# Fitting a minibinder to the helical face of Csm2

A surface that mixes charged and oily side chains poses an awkward problem: a binder must cover the nonpolar patches while finding partners for any charges it buries. This site on archaeal Csm2, a CRISPR system Cms protein, was such a surface, with arginines, lysines and glutamates lying beside alanines and tyrosines.

Target sequence: MGRWRLLRRRRGVPSSEEDTLNEEDVKLIMNPSRENWSKWNNLAEEVAKKFKKVKTHQLRKVYSEVEIVRRLAKENSIDEALKRIAMIRARLAHSAGRMKDIRKFYEAIRVMTDKILDNTYSKKEHLENFCSFMEAVVAYHKYYSETGGR

Starting binder, 77 residues: EEVSLAAVAYHASPEEAERFARQIRRLKEEGSPEARERLEDYRERIENFLSMYRSMPDDGGLERSIRILEYLLRVID

In silico complex, binder last:
Amino acid sequence: MGRWRLLRRRRGVPSSEEDTLNEEDVKLIMNPSRENWSKWNNLAEEVAKKFKKVKTHQLRKVYSEVEIVRRLAKENSIDEALKRIAMIRARLAHSAGRMKDIRKFYEAIRVMTDKILDNTYSKKEHLENFCSFMEAVVAYHKYYSETGGR
Amino acid sequence: EEVSLAAVAYHASPEEAERFARQIRRLKEEGSPEARERLEDYRERIENFLSMYRSMPDDGGLERSIRILEYLLRVID
Repeated sequence: MGRWRLLRRRRGVPSSEEDTLNEEDVKLIMNPSRENWSKWNNLAEEVAKKFKKVKTHQLRKVYSEVEIVRRLAKENSIDEALKRIAMIRARLAHSAGRMKDIRKFYEAIRVMTDKILDNTYSKKEHLENFCSFMEAVVAYHKYYSETGGR
Repeated sequence: EEVSLAAVAYHASPEEAERFARQIRRLKEEGSPEARERLEDYRERIENFLSMYRSMPDDGGLERSIRILEYLLRVID
């Protein structure tokens, strides 16, 4: 009669720590405003810290693709920009399978691009803000990878 | 083929900086509304990089990137 209490398992740790960005973070990234620029910048800094060990030539591939996505968005070539984002994600998934150092970077990209590719944030302004956020991440990454932070 | 602004801001390579400067000069020579829009986009992004780098605690590791970005602003001018 009392054995069913012994069969209960403790709940596991929530898996929310697998995502470096939650849905409110992604909403902020895609919709910055004058009132939230400080939070937006802090978020870019926090993301950059999580992958400061990623090698520079791997980041070059991302820079080049983000540059292309930004241009396509400016030209209102939204479908082509979305195709390009899907290709970036696939390339990073492949790299993350081989190199643990980029897994956290891939996970951040995956969370953001999920909301772009499911059309939650697929408008011109969203894509431009995504690209600007990635540039902010690049700036903070240079600082943390070259100086180790403060 | 084309050098991304982020790559120039990150690596601070003089060779890549000059390649990017040539991209800017070609847009200035073109003079189309699209070219002007791209130049204004570059200006805003360069200014954002400078703002971020100048606000970071600096031990000299960012100085070269800052000088290159300032040079590119002068080329846009």

The binder's first helix lay near target Y63, while its third ran from target R70 and K74 toward A139. All structures and binding outcomes here were computed, and none was measured. Each variant was built from, and compared with, the best design so far, called the template. Mutations always refer to the binder.

## S4->N and R45->K

With S4->N and R45->K, the variant came out far behind in the prediction. Binder S4 had rested against target E67, and R45 had formed salt bridges with target E67 and E135. The variant could not be placed reliably. Lysine keeps the charge but lacks arginine's broad guanidinium group, which may have mattered, though either mutation could have been responsible.

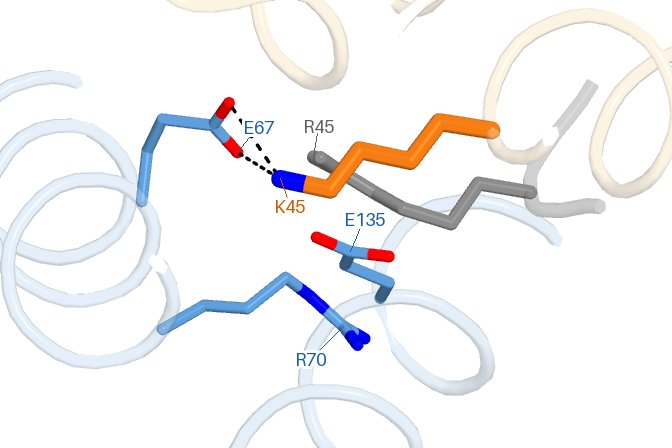
R45->K near target E67, R70 and E135, with the old side chain in gray, the new one in orange and target residues in blue. Here and below, any dashes link polar atoms that lie close in one sampled model; some don't hold up in repeat predictions, and the text doesn't count them.

## Y10->H and M56->P

Pairing Y10->H with M56->P put the variant far behind in the prediction. Histidine kept tyrosine's hydrogen bond to target H141 but lost the one to S145. Methionine had covered target A139, Y140 and Y143, whereas proline reached only Y143. The whole binder shifted, perhaps because proline constrained its loop.

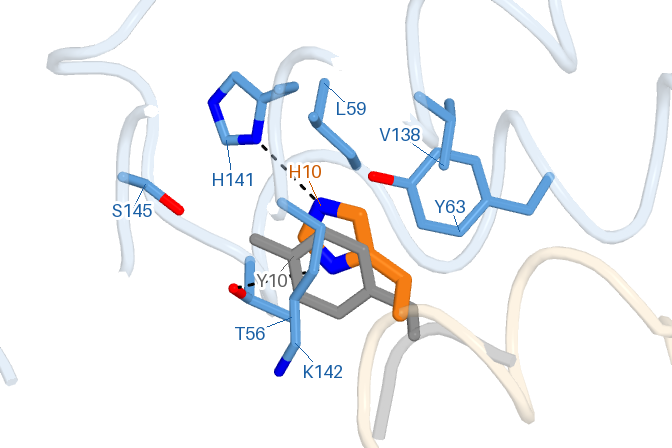
Y10->H among target T56, L59, Y63, V138, H141, K142 and S145.

## A7->W and R45->N

The prediction placed A7->W with R45->N far behind. In the first helix, tryptophan traded alanine's contact with target Y63 for T56, L59 and R60. The short, neutral asparagine only grazed target R70 and E135, and the loss of arginine's salt bridges was a plausible cost.

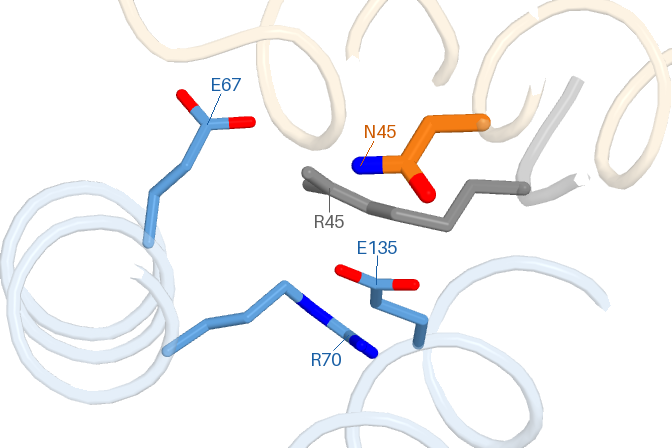
R45->N near target E67, R70 and E135.

## A6->V, R45->N and M56->L

Together, A6->V, R45->N and M56->L also came out far behind in the prediction. Valine added bulk where alanine had met target Y63, asparagine removed the charge between target E67 and E135, and leucine shortened a loop side chain. No dependable binding arrangement emerged to separate these effects.

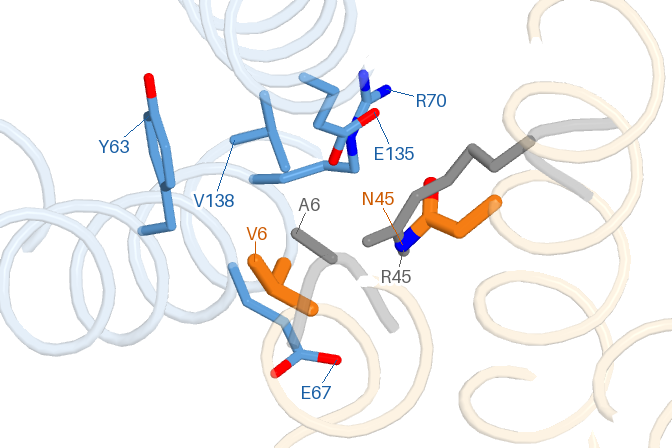
A6->V and R45->N with target Y63, E67, R70, E135 and V138.

## S4->A, F49->Y and Y53->R

The variant carrying S4->A, F49->Y and Y53->R fell far behind in the prediction. Its placement was uncertain. Both original rings, on the third helix, had leaned on target A139, and Y53 also met target K142. An arginine beside that lysine may have been repelled.

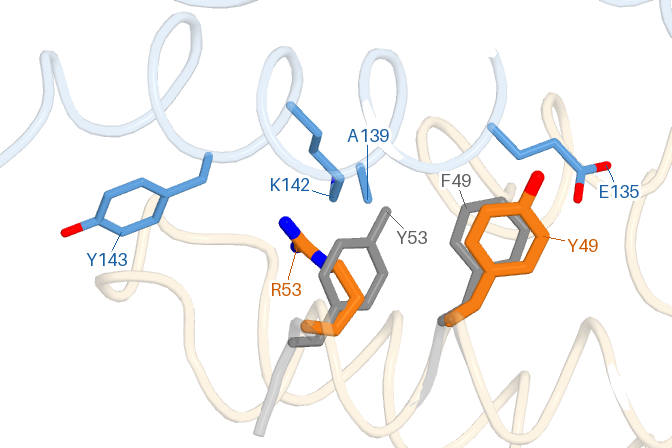
F49->Y and Y53->R, overlaid on the template's pose, near target E135, A139, K142 and Y143.

## E2->A and L5->N

Near the N-terminus, E2->A and L5->N left the variant far behind in the prediction. Alanine gave up glutamate's salt bridge to target R71, and asparagine only brushed target E67, losing the backbone hydrogen bond made with L5. This end of the binder may have helped anchor it.

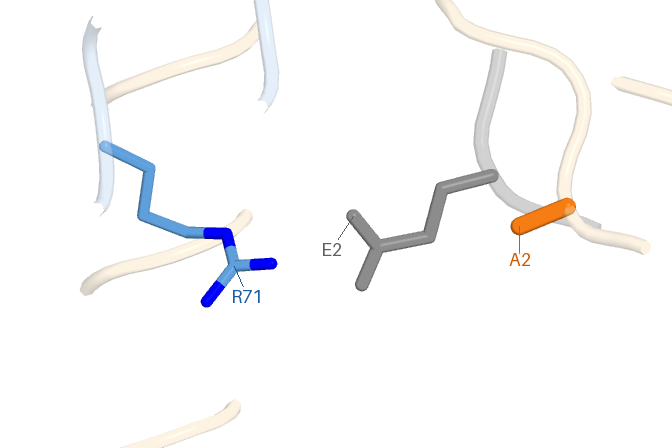
E2->A beside target R71.

## A9->Y, D59->Q and G61->N

A9->Y, D59->Q and G61->N came out about level in the prediction. The original residues had hardly engaged the target. Tyrosine now reached target E135, V138 and A139, asparagine hydrogen-bonded to the backbone of target K142 and Y143, and glutamine found no lasting partner. Losses at binder Y10 and Y53 may have offset these gains.

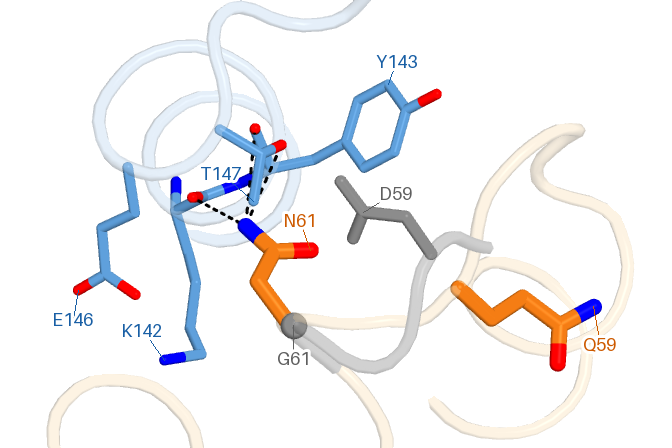
G61->N and D59->Q near target K142, Y143, E146 and T147.

## Y10->H, E34->R and M52->I

Combining Y10->H, E34->R and M52->I brought the variant out ahead in the prediction. Histidine kept the hydrogen bonds involving target H141 and K142, and met T56 instead of Y63. On the third helix, arginine formed a salt bridge with target E75 where glutamate had been idle, and isoleucine extended methionine's nonpolar contact from target A136 and A139 to Y140.

No mutation could take sole credit, but histidine's showing here cast more suspicion on the earlier proline. This variant became the template.

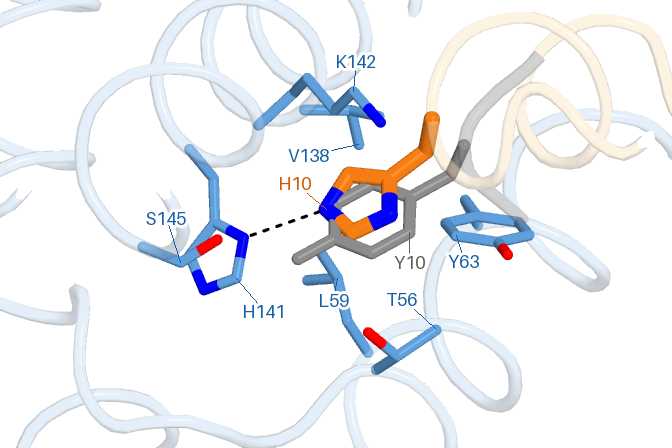
Y10->H with target T56, L59, Y63, V138, H141, K142 and S145.

## E47->Q, F49->Y and D59->E

E47->Q, F49->Y and D59->E finished behind in the prediction. Tyrosine kept phenylalanine's contacts and added a hydrogen bond to target E135, while neither Q47 nor E59 engaged the target steadily. Binder A7 and H10 lost contact with target Y63 and L59, respectively, but the contacts offered no clear explanation.

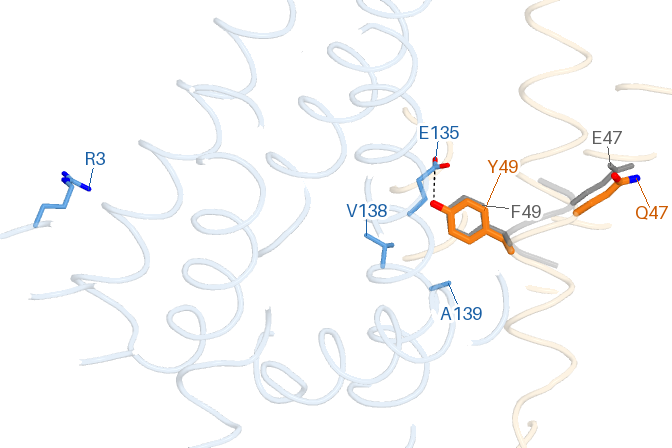
F49->Y and E47->Q with target R3, E135, V138 and A139.

## H10->Y and M56->Q

The reversion H10->Y, made alongside M56->Q, came out behind in the prediction. Tyrosine recovered its contacts with target Y63 and S145. Glutamine stayed against target Y140 and Y143 but lost Y144, and its polar amide may have suited those rings less well than methionine had.

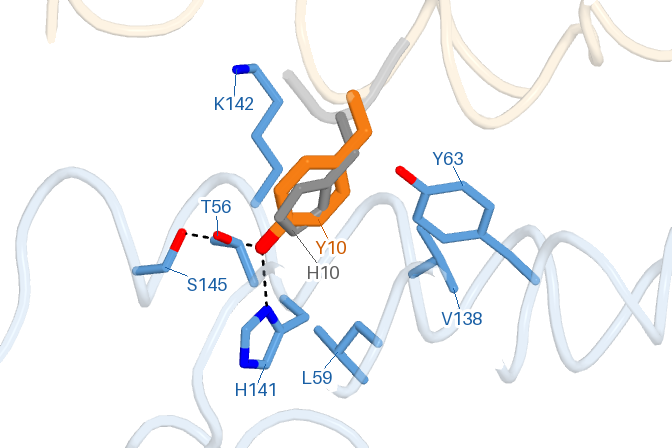
H10->Y among target T56, L59, Y63, V138, H141, K142 and S145.

## F49->L and M56->W

With F49->L and M56->W, the design dropped far behind in the prediction. Leucine retained target E135 but no longer covered A139. Tryptophan kept methionine's tyrosine contacts and also reached target E45, while binder D41 lost its salt bridge to target R70. Shrinking one side chain and enlarging the other may have spoiled the fit.

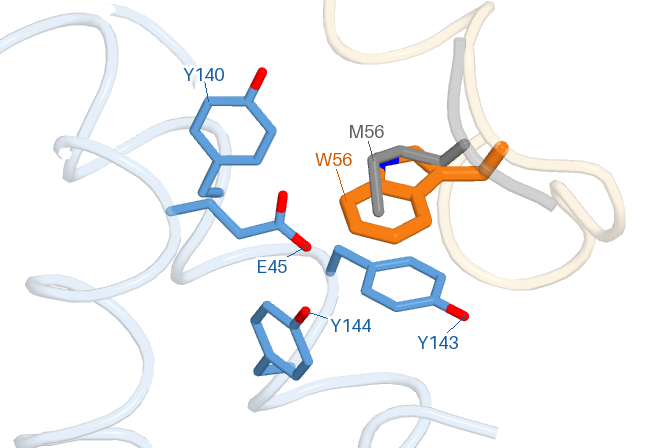
M56->W with target E45, Y140, Y143 and Y144.

## A7->E and S65->A

The prediction put A7->E with S65->A roughly even with the template. Glutamate exchanged alanine's contact with target Y63 for a salt bridge to R60, but binder H11 lost its hydrogen bond to that arginine, so the change may have amounted to a swap. In the fourth helix, A65 settled against target K142, which serine had only skimmed.

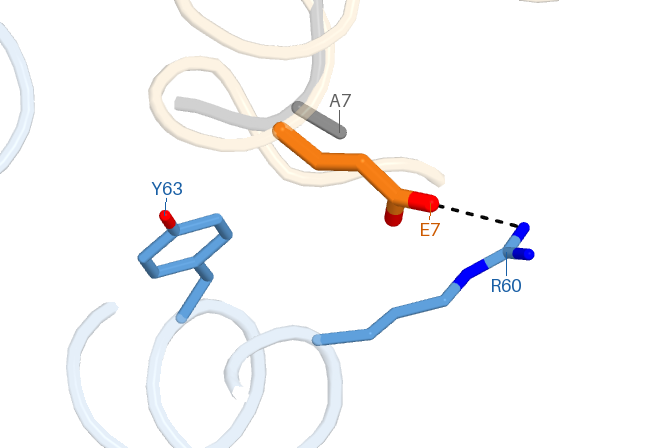
A7->E beside target R60 and Y63.

## S4->A and M56->L

S4->A together with M56->L came out ahead in the prediction. Alanine touched target Y63 as well as E67, and binder L5 regained a backbone hydrogen bond to E67. Leucine lay against target Y140 and Y143, giving up Y144. Both nonpolar side chains plausibly suited their aromatic neighbours, although each had appeared earlier with other mutations in a variant that fell far behind. The pair was carried forward in the new template.

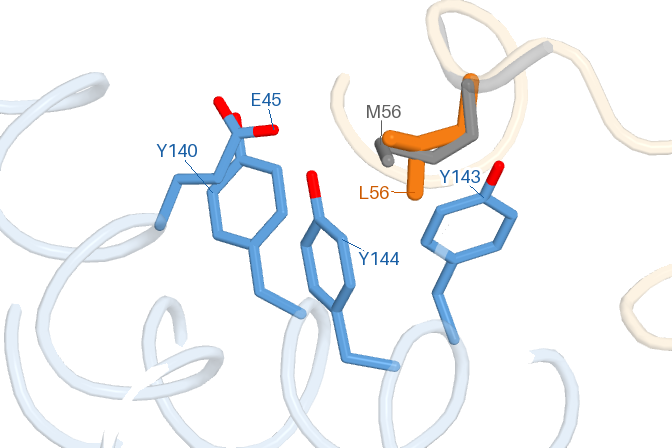
M56->L near target E45, Y140, Y143 and Y144.

## A7->E, A12->S and L62->M

A7->E, A12->S and L62->M left the prediction essentially unchanged. Glutamate again paired with target R60, this time keeping Y63, while binder H11 lost its hold on target T56 and Y63. Position 12 remained peripheral, and methionine reproduced leucine's contacts with target K142 and Y143.

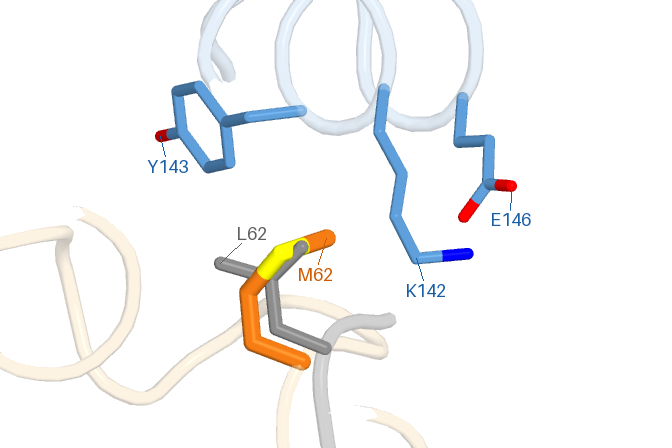
L62->M with target K142, Y143 and E146.

## D41->Q, R45->K and F49->K

Changing the third helix with D41->Q, R45->K and F49->K sent the variant far behind in the prediction. It had no trustworthy docking position. The mutations removed the acid paired with target R70 and K74, the arginine bridging E67 and E135, and the ring over A139, and any of these losses could have contributed.

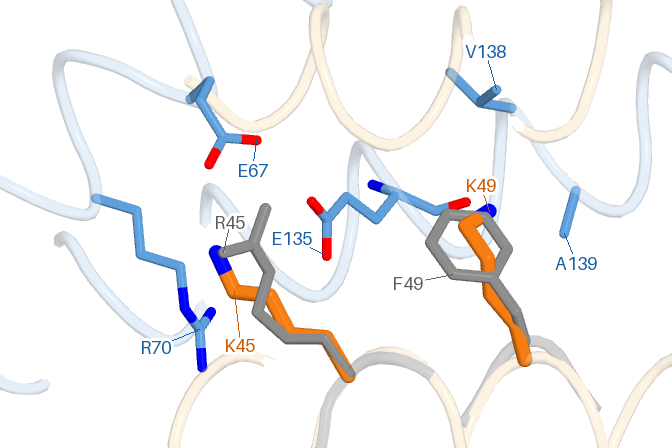
R45->K and F49->K, overlaid on the template's pose, near target E67, R70, E135, V138 and A139.

## H11->S and L56->M

The variant with H11->S and L56->M ended up behind in the prediction. Histidine had contacted target T56 and hydrogen-bonded to Y63, whereas the shorter serine only grazed target R60 and K142. Methionine regained target Y144, yet the pair still trailed.

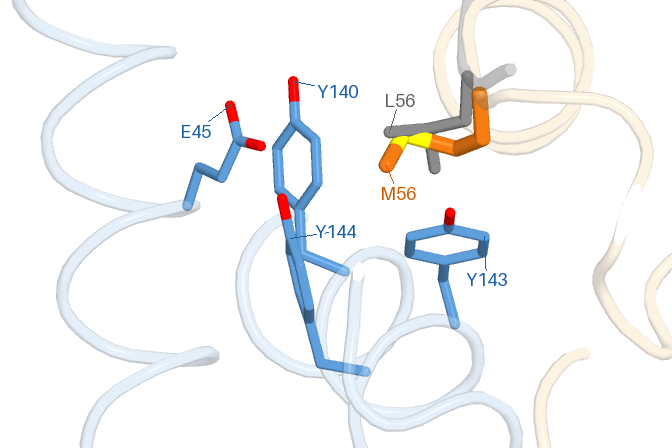
L56->M near target E45, Y140, Y143 and Y144.

## L56->V and L62->M

L56->V and L62->M came out about even in the prediction. Valine preserved the contacts with target Y140 and Y143, and methionine those with K142 and Y143. Both positions apparently tolerated modest changes in nonpolar shape.

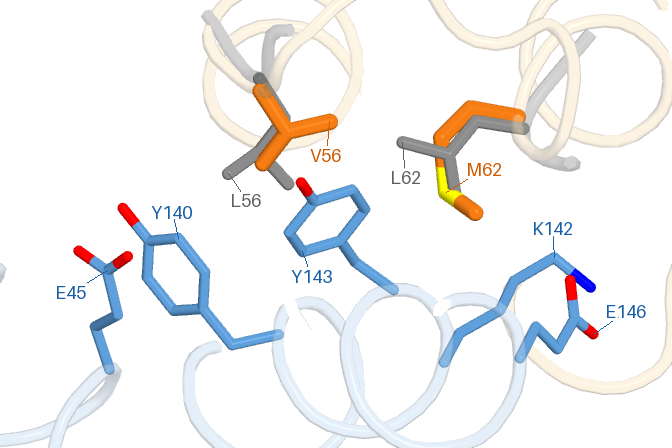
L56->V and L62->M with target E45, Y140, K142, Y143 and E146.

## L5->D, A6->P and L56->I

L5->D, A6->P and L56->I landed far behind in the prediction. No reliable complex was obtained. Aspartate introduced a negative charge near target E67, and proline, replacing the alanine against target Y63, may have disturbed the first helix. The conservative isoleucine seemed a less likely cause.

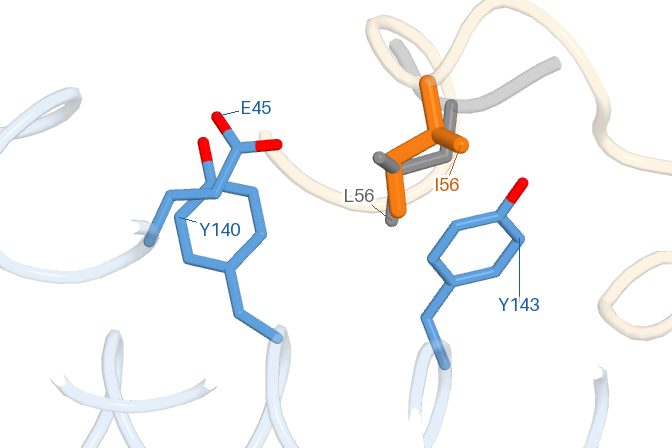
L56->I near target E45, Y140 and Y143.

## The resulting design

The best design carried S4->A, Y10->H, E34->R, M52->I and M56->L. It came out ahead of the start in the prediction, with a confidently modelled interface, although binder R34's salt bridge to target E75 was no longer evident.

Final sequence: EEVALAAVAHHASPEEAERFARQIRRLKEEGSPRARERLEDYRERIENFLSIYRSLPDDGGLERSIRILEYLLRVID

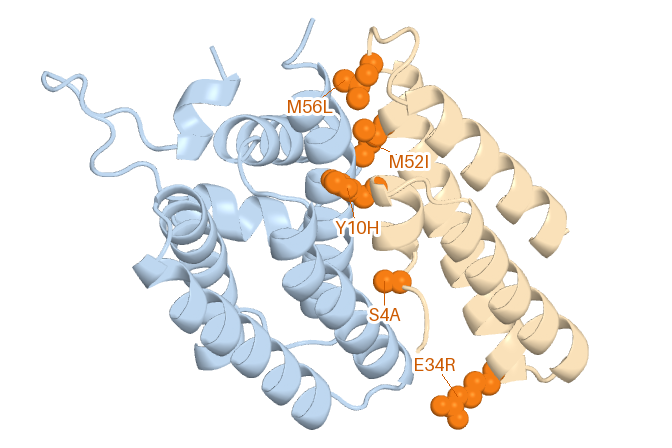
The final complex, with the target in pale blue, the binder in pale orange and side chains differing from the start as orange spheres.

## What the target wanted from a binder

At the charged end, the predictions favored binder E2 opposite target R71, D41 opposite R70 and K74, and R45 between E67 and E135. Every variant replacing R45 fell far behind, even with lysine, though other mutations always accompanied it.

Near target Y63, they favored alanines at binder positions 4 and 6, with L5 retained and alanine or glutamate at 7. The best design also used binder H10 to hydrogen-bond with target H141 and H11 with target Y63.

Across target A136, A139, Y140 and Y143, they favored nonpolar cover: binder F49, I52 and Y53, leucine or valine at 56, and leucine or methionine at 62.

With the caution that mutations always came in groups, the predictions argued against replacing binder F49, putting proline, glutamine or tryptophan at 56, shortening H11, or introducing polar residues at 5 or proline at 6. Extra contacts alone did not reliably improve predicted binding.